# Substitutions in a helical minibinder against an Acidiphilium STAS domain

The binder covers a mostly helical surface of a STAS domain-containing protein from Acidiphilium. This surface combines leucine and phenylalanine side chains with exposed glycine backbone, glutamines and charged residues. The binder, a 94-residue minibinder, faces it with its first and third helices.

Target sequence: MSTTTDTTEQLMLDPILDLKAASPLAQALLARRGGDLRIDAGAVERLGGQCLQVLLSARATWEADGHAFRIGPMSDQMVASLDLFGVGPAAFQFQEDISA

Starting binder sequence: SKESKKKLLKILKVWFRLWTSVLKKSTVDKEDLKKTANALIELAKAITTGDPEELVKKVNEVMPKVDFLINEIVEKQIKKEKKKKKKKKKKKKK

Here is the predicted structure of the unmutated complex.
Amino acid sequence: MSTTTDTTEQLMLDPILDLKAASPLAQALLARRGGDLRIDAGAVERLGGQCLQVLLSARATWEADGHAFRIGPMSDQMVASLDLFGVGPAAFQFQEDISA
Amino acid sequence: SKESKKKLLKILKVWFRLWTSVLKKSTVDKEDLKKTANALIELAKAITTGDPEELVKKVNEVMPKVDFLINEIVEKQIKKEKKKKKKKKKKKKK
């Protein structure tokens, strides 16, 4: 049986990531678990604390799985919200592993 | 029981750090500050309750209230920062 897929999964975040969006966001992330994931936050207009917690938990989960979890691009609002919460945008960008 | 309380307290520590950052970096009006302080006091009372089941119940009731208030403060602060940038550019070139 041949290898079926080998591409990085992608997820585009909704513009409004408030309390109501936290459960759908978590479900969308879980549906993409099992491989590298790139998250597009370029359309985000609002980021609430609960959705931020979901993203932080997902980062920890992907890291434990040994897979890449990266958010990029980020809207200005996304960056500003992260800064207010004390979480810099670098928290979601794994340094590319230049392994030997 | 004791394990659930321990996990909840760890989660709450992360939340408090996030909330404190917002409160320190934002210009919060009197009404929002009062509402947020009252909700935090309610949460603090829930944490000091000795009954683990009541602790979990109370925290689950109060956490969404605090999160909602903090999110509104974030929204207002971002709008204020945008207004400040526009006003500076409008006032004069330098």
């Amino acid at each position: 049986m041949s290898t079926t897929t080998d591409t990085t999964e992608q997820l585009m975040l909704d513009p409004i990531l408030d309390l109501k969006a936290a459960s759908p966001l978590a479900q969308a992330l879980l549906a993409r678990r099992g491989g590298d994931l790139r998250i597009d936050a370029g359309a985000v207009e609002r980021l609430g604390g609960q959705c931020l917690q979901v993203l932080l938990s997902a980062r920890a989960t992907w890291e434990a799985d040994g897979h890449a979890f990266r958010i990029g691009p980020m809207s200005d609002q996304m960056v500003a919200s992260l800064d207010l919460f004390g979480v810099g945008p670098a928290a979601f960008q794994f340094q590319e592993d230049i392994s030997a | 029981s004791k394990e659930s309380k321990k996990k909840l307290l760890k989660i709450l520590k992360v939340w408090f750090r996030l909330w404190t950052s917002v409160l320190k970096k934002s210009t919060v009006d009197k009404e929002d500050l009062k509402k947020t302080a009252n909700a935090l006091i309610e949460l603090a009372k829930a944490i000091t309750t000795g009954d683990p089941e009541e602790l979990v119940k109370k925290v689950n009731e109060v956490m969404p209230k605090v999160d909602f208030l903090i999110n509104e403060i974030v929204e207002k602060q971002i709008k204020k920062e945008k207004k400040k940038k526009k006003k500076k550019k409008k006032k004069k070139k330098k």

All structures and binding effects described here are computed, not measured. Each variant is compared with the parent sequence, the best design at that point, and substitutions always refer to the binder.

## N71I/Q77W/I78Y

N71I/Q77W/I78Y gives a large predicted loss, and the complex cannot be modelled reliably. In the parent sequence, binder Asn71 hydrogen-bonds to the backbone of target Gly49, while binder Gln77 and Ile78 lie against target Leu84. Isoleucine cannot make that side-chain bond, and the aromatic rings may crowd the helix contact, but these effects cannot be separated.

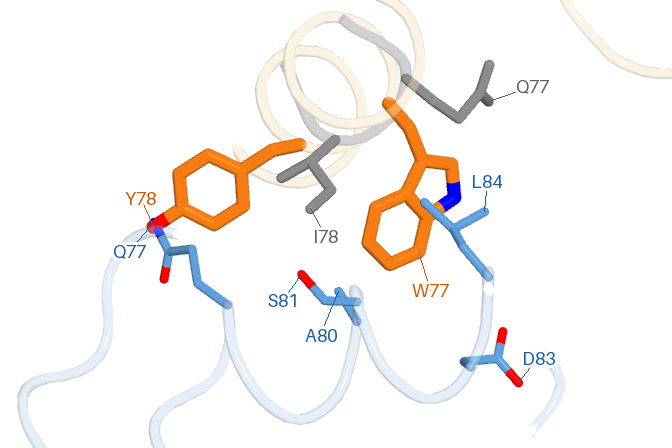
I78Y and Q77W laid onto the parent pose near target Ala80, Ser81 and Leu84, with old side chains in gray, new ones in orange and target residues in blue. Throughout, dashed lines are the polar contacts of just the one model drawn; the discussion ignores those that don't recur across predictions.

## L18I/S21L/D67N

The predicted effect of L18I/S21L/D67N is strongly negative, with no dependable binding mode. Binder Leu18 normally contacts target Leu52 and Phe85, Ser21 bonds to the backbone of target Leu84 and Gly86, and Asp67 to that of target Gln50. Removing the serine hydroxyl is one plausible cause, since leucine is larger and has no polar group to replace it.

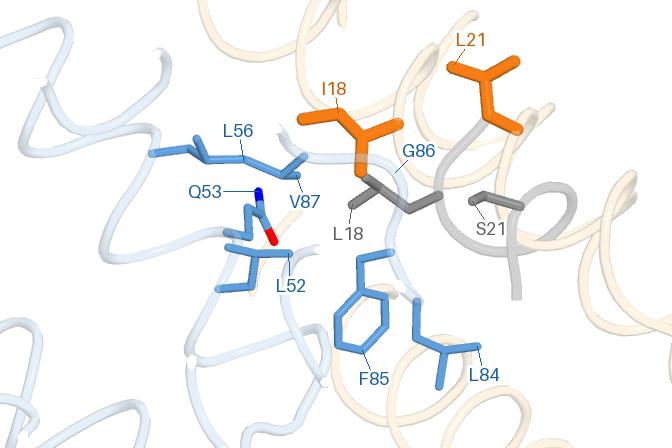
L18I and S21L beside target Leu52, Leu84, Phe85 and Gly86.

## V14F/N71D/E81R

V14F/N71D/E81R yields a predicted gain and becomes the parent sequence. Where binder Val14 only grazed target Gln53, phenylalanine rests against both Gln53 and Leu56. Binder Arg81 forms a salt bridge with target Asp83 and contacts Leu84, whereas the like-charged glutamate had no steady partner. Binder Asp71 keeps the asparagine's contacts with target Gly48 and Gly49, although binder Asp67 loses its backbone bond. Added nonpolar contact and better charge pairing could both contribute.

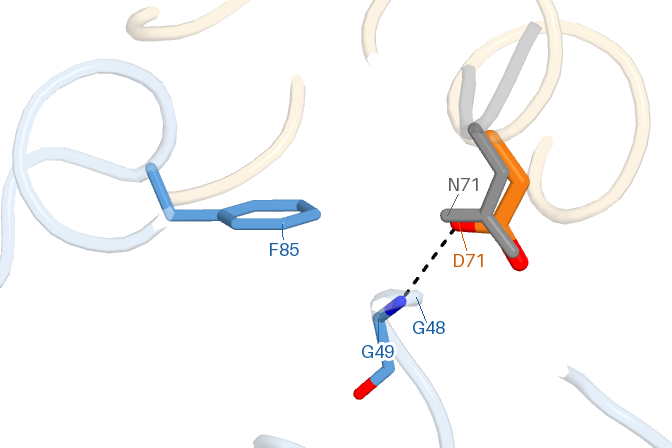
N71D next to target Gly48, Gly49 and Phe85.

## K25Q/Q77L

With K25Q/Q77L, the predicted effect is negative. Binder Lys25 makes a salt bridge and a backbone hydrogen bond with target Asp83, and neutral glutamine retains neither. Both substituted positions still touch target Leu84, but binder Val22 no longer lies against it. The lost Asp83 interactions are the likeliest explanation.

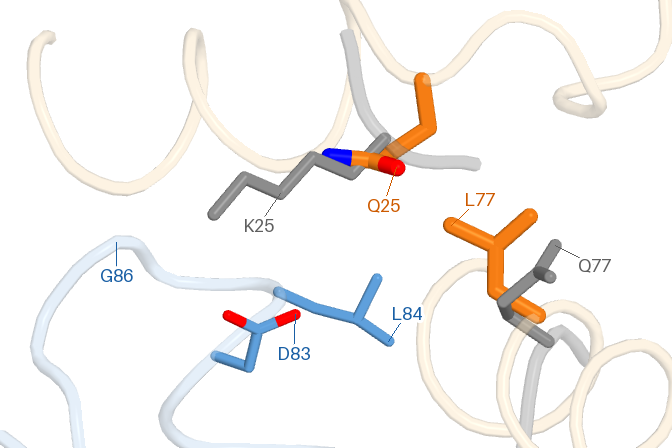
K25Q and Q77L near target Asp83 and Leu84.

## L18Y/I78P/R81Y

A large predicted loss follows L18Y/I78P/R81Y, and the binder's placement becomes uncertain. Tyrosine may be too bulky for the site binder Leu18 occupies against target Leu52 and Phe85. Proline at position 78 is likely to distort the third helix, and binder Tyr81 lacks the charge to pair with target Asp83.

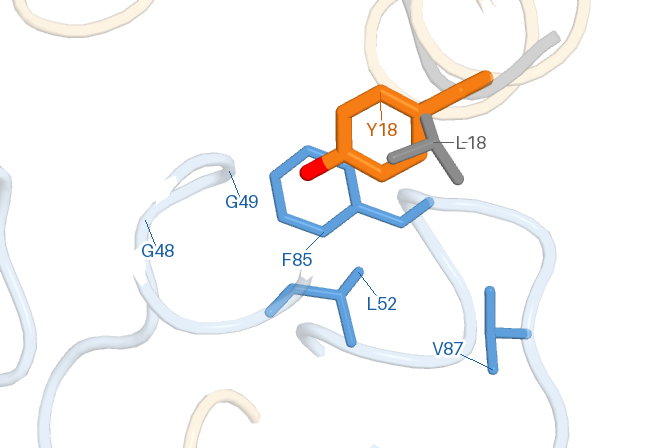
L18Y laid onto the parent pose near target Gly49, Leu52 and Phe85.

## W15Q/S26A

For W15Q/S26A the predicted effect is positive, and both substitutions are carried forward. Binder Trp15 lay across target Gly49, Gln50 and Gln53, which glutamine only brushes. Position 26, in a binder loop, remains marginal to target Leu84, and binder Phe68 gains contact with target Leu19. A smaller polar side chain may suit the glutamine-rich patch, but the contacts do not clearly explain the gain.

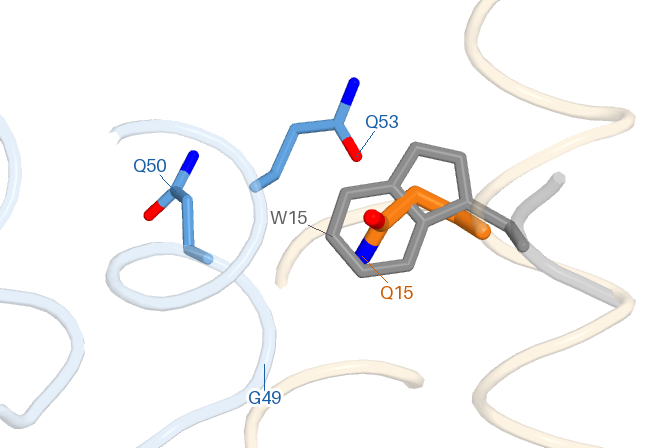
W15Q facing target Gly49, Gln50 and Gln53.

## K25R/E75Y

K25R/E75Y leaves predicted binding essentially unchanged and is not retained. Binder Arg25 reproduces the lysine's interactions with target Asp83 and Leu84, and binder Tyr75 lies against target Arg46 as glutamate did. Binder Ser21 adds a bond to the backbone of target Phe85. Either basic side chain appears to serve at position 25.

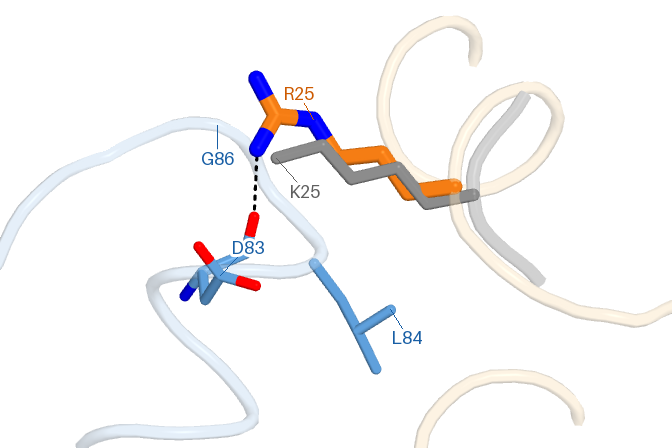
K25R beside target Asp83, Leu84 and Gly86.

## E72F/V74L/Q77R

E72F/V74L/Q77R has a strongly negative predicted effect, leaving no trustworthy model of the complex. In the parent sequence, binder Val74 sits against target Leu84 and Phe85, binder Gln77 touches Leu84, and binder Glu72 is peripheral to target Arg46. All the replacements are larger, so crowding is a possible cause.

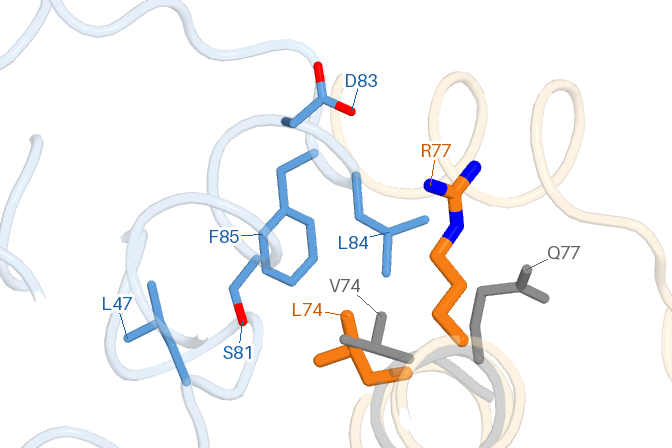
V74L and Q77R near target Ser81, Leu84 and Phe85.

## A39G

On its own, A39G produces a predicted loss. Position 39 lies in the binder's second helix and has no steady target contact as either residue. Binder Ile70 gains contact with target Phe85, so the contacts do not explain the loss. Glycine favors helices less than alanine does and may loosen the scaffold.

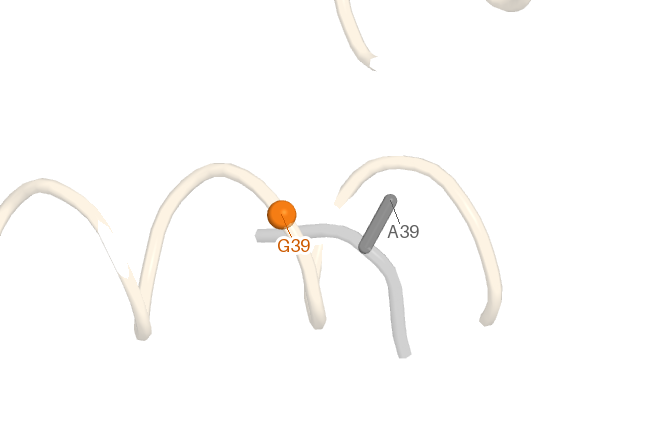
A39G, with no target residue close enough to be drawn.

## V74L/K82V

The predicted effect of V74L/K82V is negative. Binder Leu74 still meets target Leu84 and Phe85, and binder Val82 makes closer contact with target Gln77 than lysine did. Despite gains elsewhere, binder Asp71 loses target Gly48 and Gly49, and binder Phe68 loses target Leu19. The longer leucine may displace this stretch of the third helix.

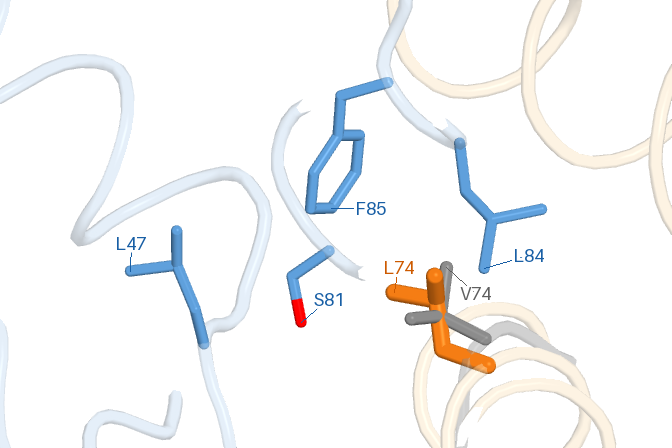
V74L against target Ser81, Leu84 and Phe85.

## F14V/N60R/F68P

F14V/N60R/F68P results in a predicted loss. Binder Val14 reaches target Gln53 but not Leu56, and binder Pro68 gives up the phenylalanine's contact with target Leu19. Position 60 stays off the interface. Reduced nonpolar contact and a proline within the third helix are both plausible causes.

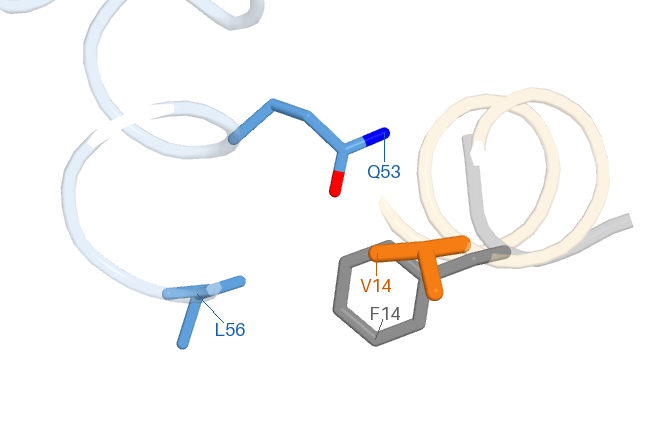
F14V near target Gln53 and Leu56.

## L18F/K25Y

The predicted loss from L18F/K25Y is large, and no reliable arrangement emerges. An aromatic ring again replaces binder Leu18 beside target Leu52 and Phe85, where space may be limited. Binder Tyr25 also removes the charge that pairs with target Asp83, so neither change can be blamed alone.

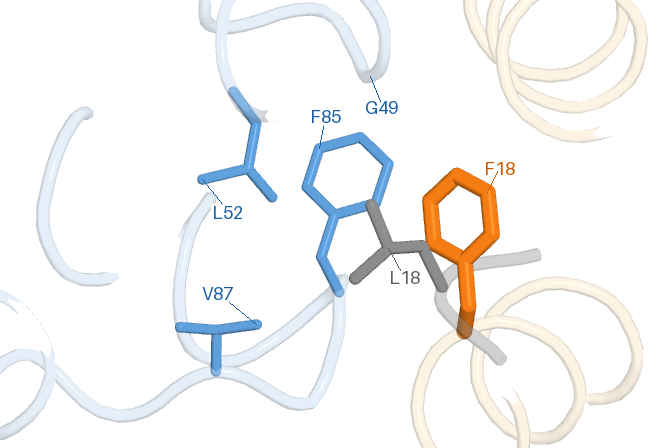
L18F near target Gly49, Leu52 and Phe85.

## F68M/D71E/I78L

Although chemically conservative, F68M/D71E/I78L has a negative predicted effect. Binder Met68 does not hold target Leu19. Binder Glu71 leaves target Gly48 and Gly49 and only skims target Asp18, while binder Leu78 keeps target Ala80 but loses Ser81 and Leu84. A new bond from binder Gln15 to target Gln53 does not compensate, suggesting that side-chain length and shape matter along this helix.

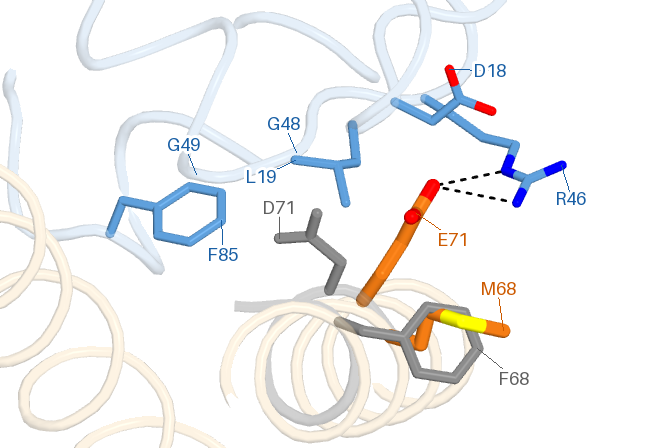
D71E and F68M near target Asp18, Leu19, Gly48 and Gly49.

## D67S

D67S brings a predicted gain and is adopted into the parent sequence. Binder Asp67 had only a glancing contact with target Leu19, whereas serine hydrogen-bonds to target Gln50. Binder Gln15 and the backbone of binder Ile11 also gain bonds to target Gln53. The small, neutral hydroxyl probably lets both helices settle against these glutamines.

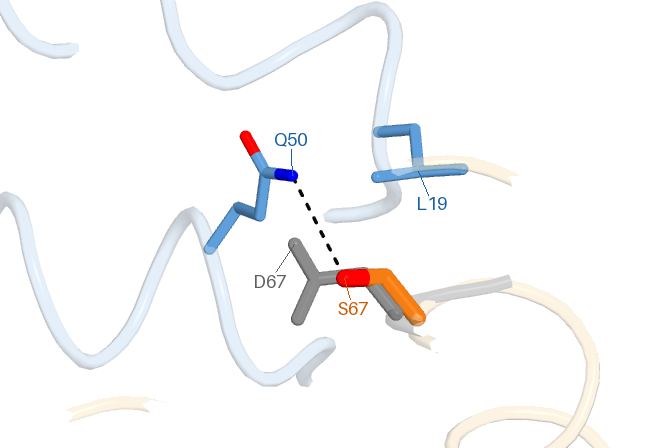
D67S beside target Leu19 and Gln50.

## E75Q

The predicted effect of E75Q is neutral, so the parent sequence stands. Binder Gln75 stays against target Arg46 but loses the glutamate's salt bridge, which therefore seems to contribute little.

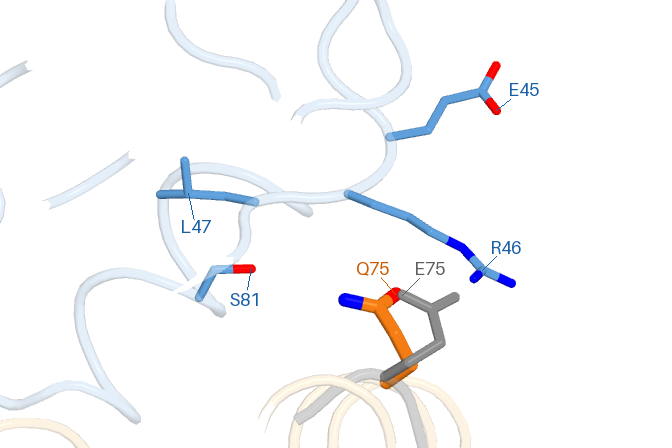
E75Q near target Glu45 and Arg46.

## E75Y

E75Y makes no appreciable predicted difference and is not kept. Binder Tyr75 contacts target Arg46 without a salt bridge, and binder Lys82 loses contact with target Gln77. Position 75 appears to accept varied chemistry.

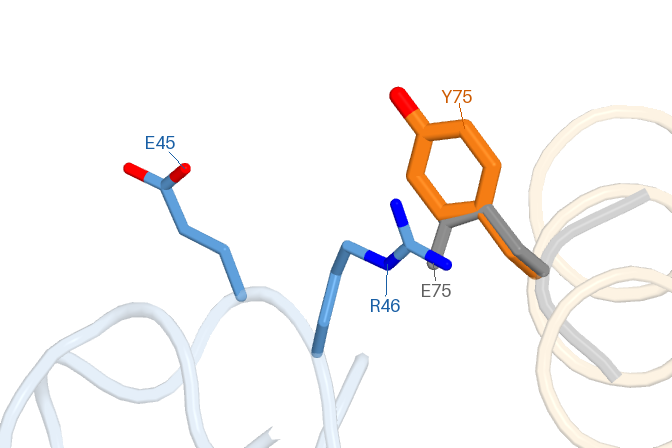
E75Y near target Glu45 and Arg46.

## F14H

With F14H, predicted binding is about the same, and phenylalanine stays. Binder His14 loses target Leu56 and makes only faint contact with Gln53. These contacts thus appear dispensable, which cautions against crediting the earlier gain to V14F alone.

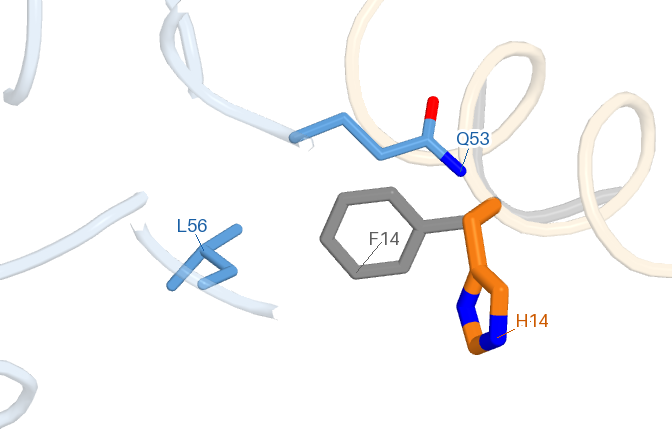
F14H near target Gln53 and Leu56.

## Q15F/S21T/K82L

Q15F/S21T/K82L leads to a large predicted loss. Binder Phe15 touches target Gln50 but forfeits the glutamine's bonds to target Gly49 and Gln53. Binder Thr21 keeps target Phe85 yet loses the backbone bonds to Leu84 and Gly86, perhaps because its methyl group hinders the approach. Binder Leu82 still meets target Gln77. Binder Ile11 and Val22 lose their backbone bonds too, so the first helix's weakened polar anchoring probably outweighs the new contacts elsewhere.

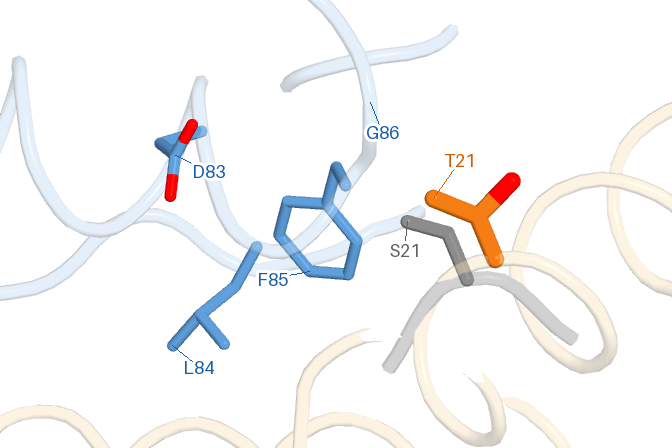
S21T beside target Leu84, Phe85 and Gly86.

## F68L/D71P/K82E

For F68L/D71P/K82E, the predicted effect is strongly negative and the binding mode is unresolved. The substitutions alter the binder residues that contact target Leu19, Gly48/Gly49 and Gln77, respectively. Proline is a likely contributor because it disrupts helices and cannot make the aspartate's hydrogen bond.

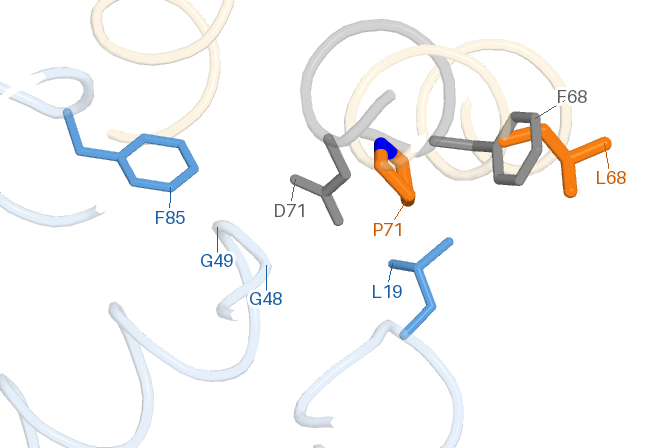
D71P and F68L laid onto the parent pose near target Leu19, Gly48 and Gly49.

## Final design and target preferences

The best design carries V14F/W15Q/S26A/D67S/N71D/E81R. It shows a large predicted gain over the start, with a confidently modelled interface.

Final binder sequence: SKESKKKLLKILKFQFRLWTSVLKKATVDKEDLKKTANALIELAKAITTGDPEELVKKVNEVMPKVSFLIDEIVEKQIKKRKKKKKKKKKKKKK

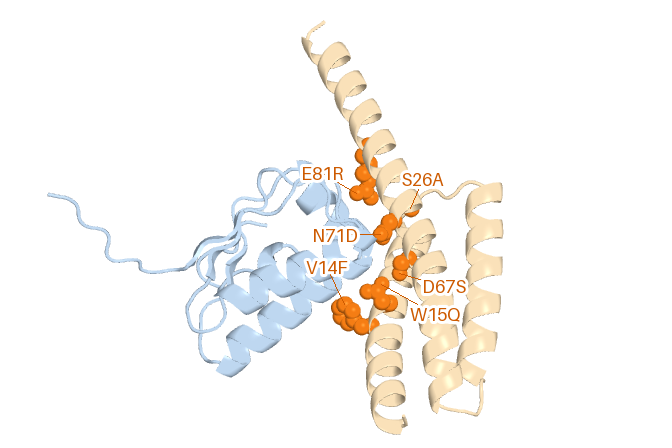
The final complex, with the target in pale blue, the binder in pale orange and side chains that differ from the start as orange spheres.

The predictions favor closely fitted aliphatic side chains over the target's nonpolar patch: binder Leu18 against Leu52 and Phe85, Val22 and Val74 against Leu84 and Phe85, and Ile78 against Ala80, Ser81 and Leu84. Binder Phe68 covers target Leu19 at the edge.

Around this patch, they favor compact hydrogen-bonding residues: binder Ser21 for the backbone of target Leu84 and Gly86, Asp71 or Asn71 for target Gly49, Ser67 for target Gln50, and Gln15 for target Gln53. Target Asp83 is best matched by positive charge at binder positions 25 and 81. Binder position 75 is permissive, and position 14 accepts histidine as well as phenylalanine.

The predictions disfavor aromatic rings at binder position 18, extra bulk at 21 and 74, loss of charge at 25, and proline or glycine within the helices. Most of these preferences are inferred from combined substitutions, and only D67S and A39G isolate a predicted gain or loss.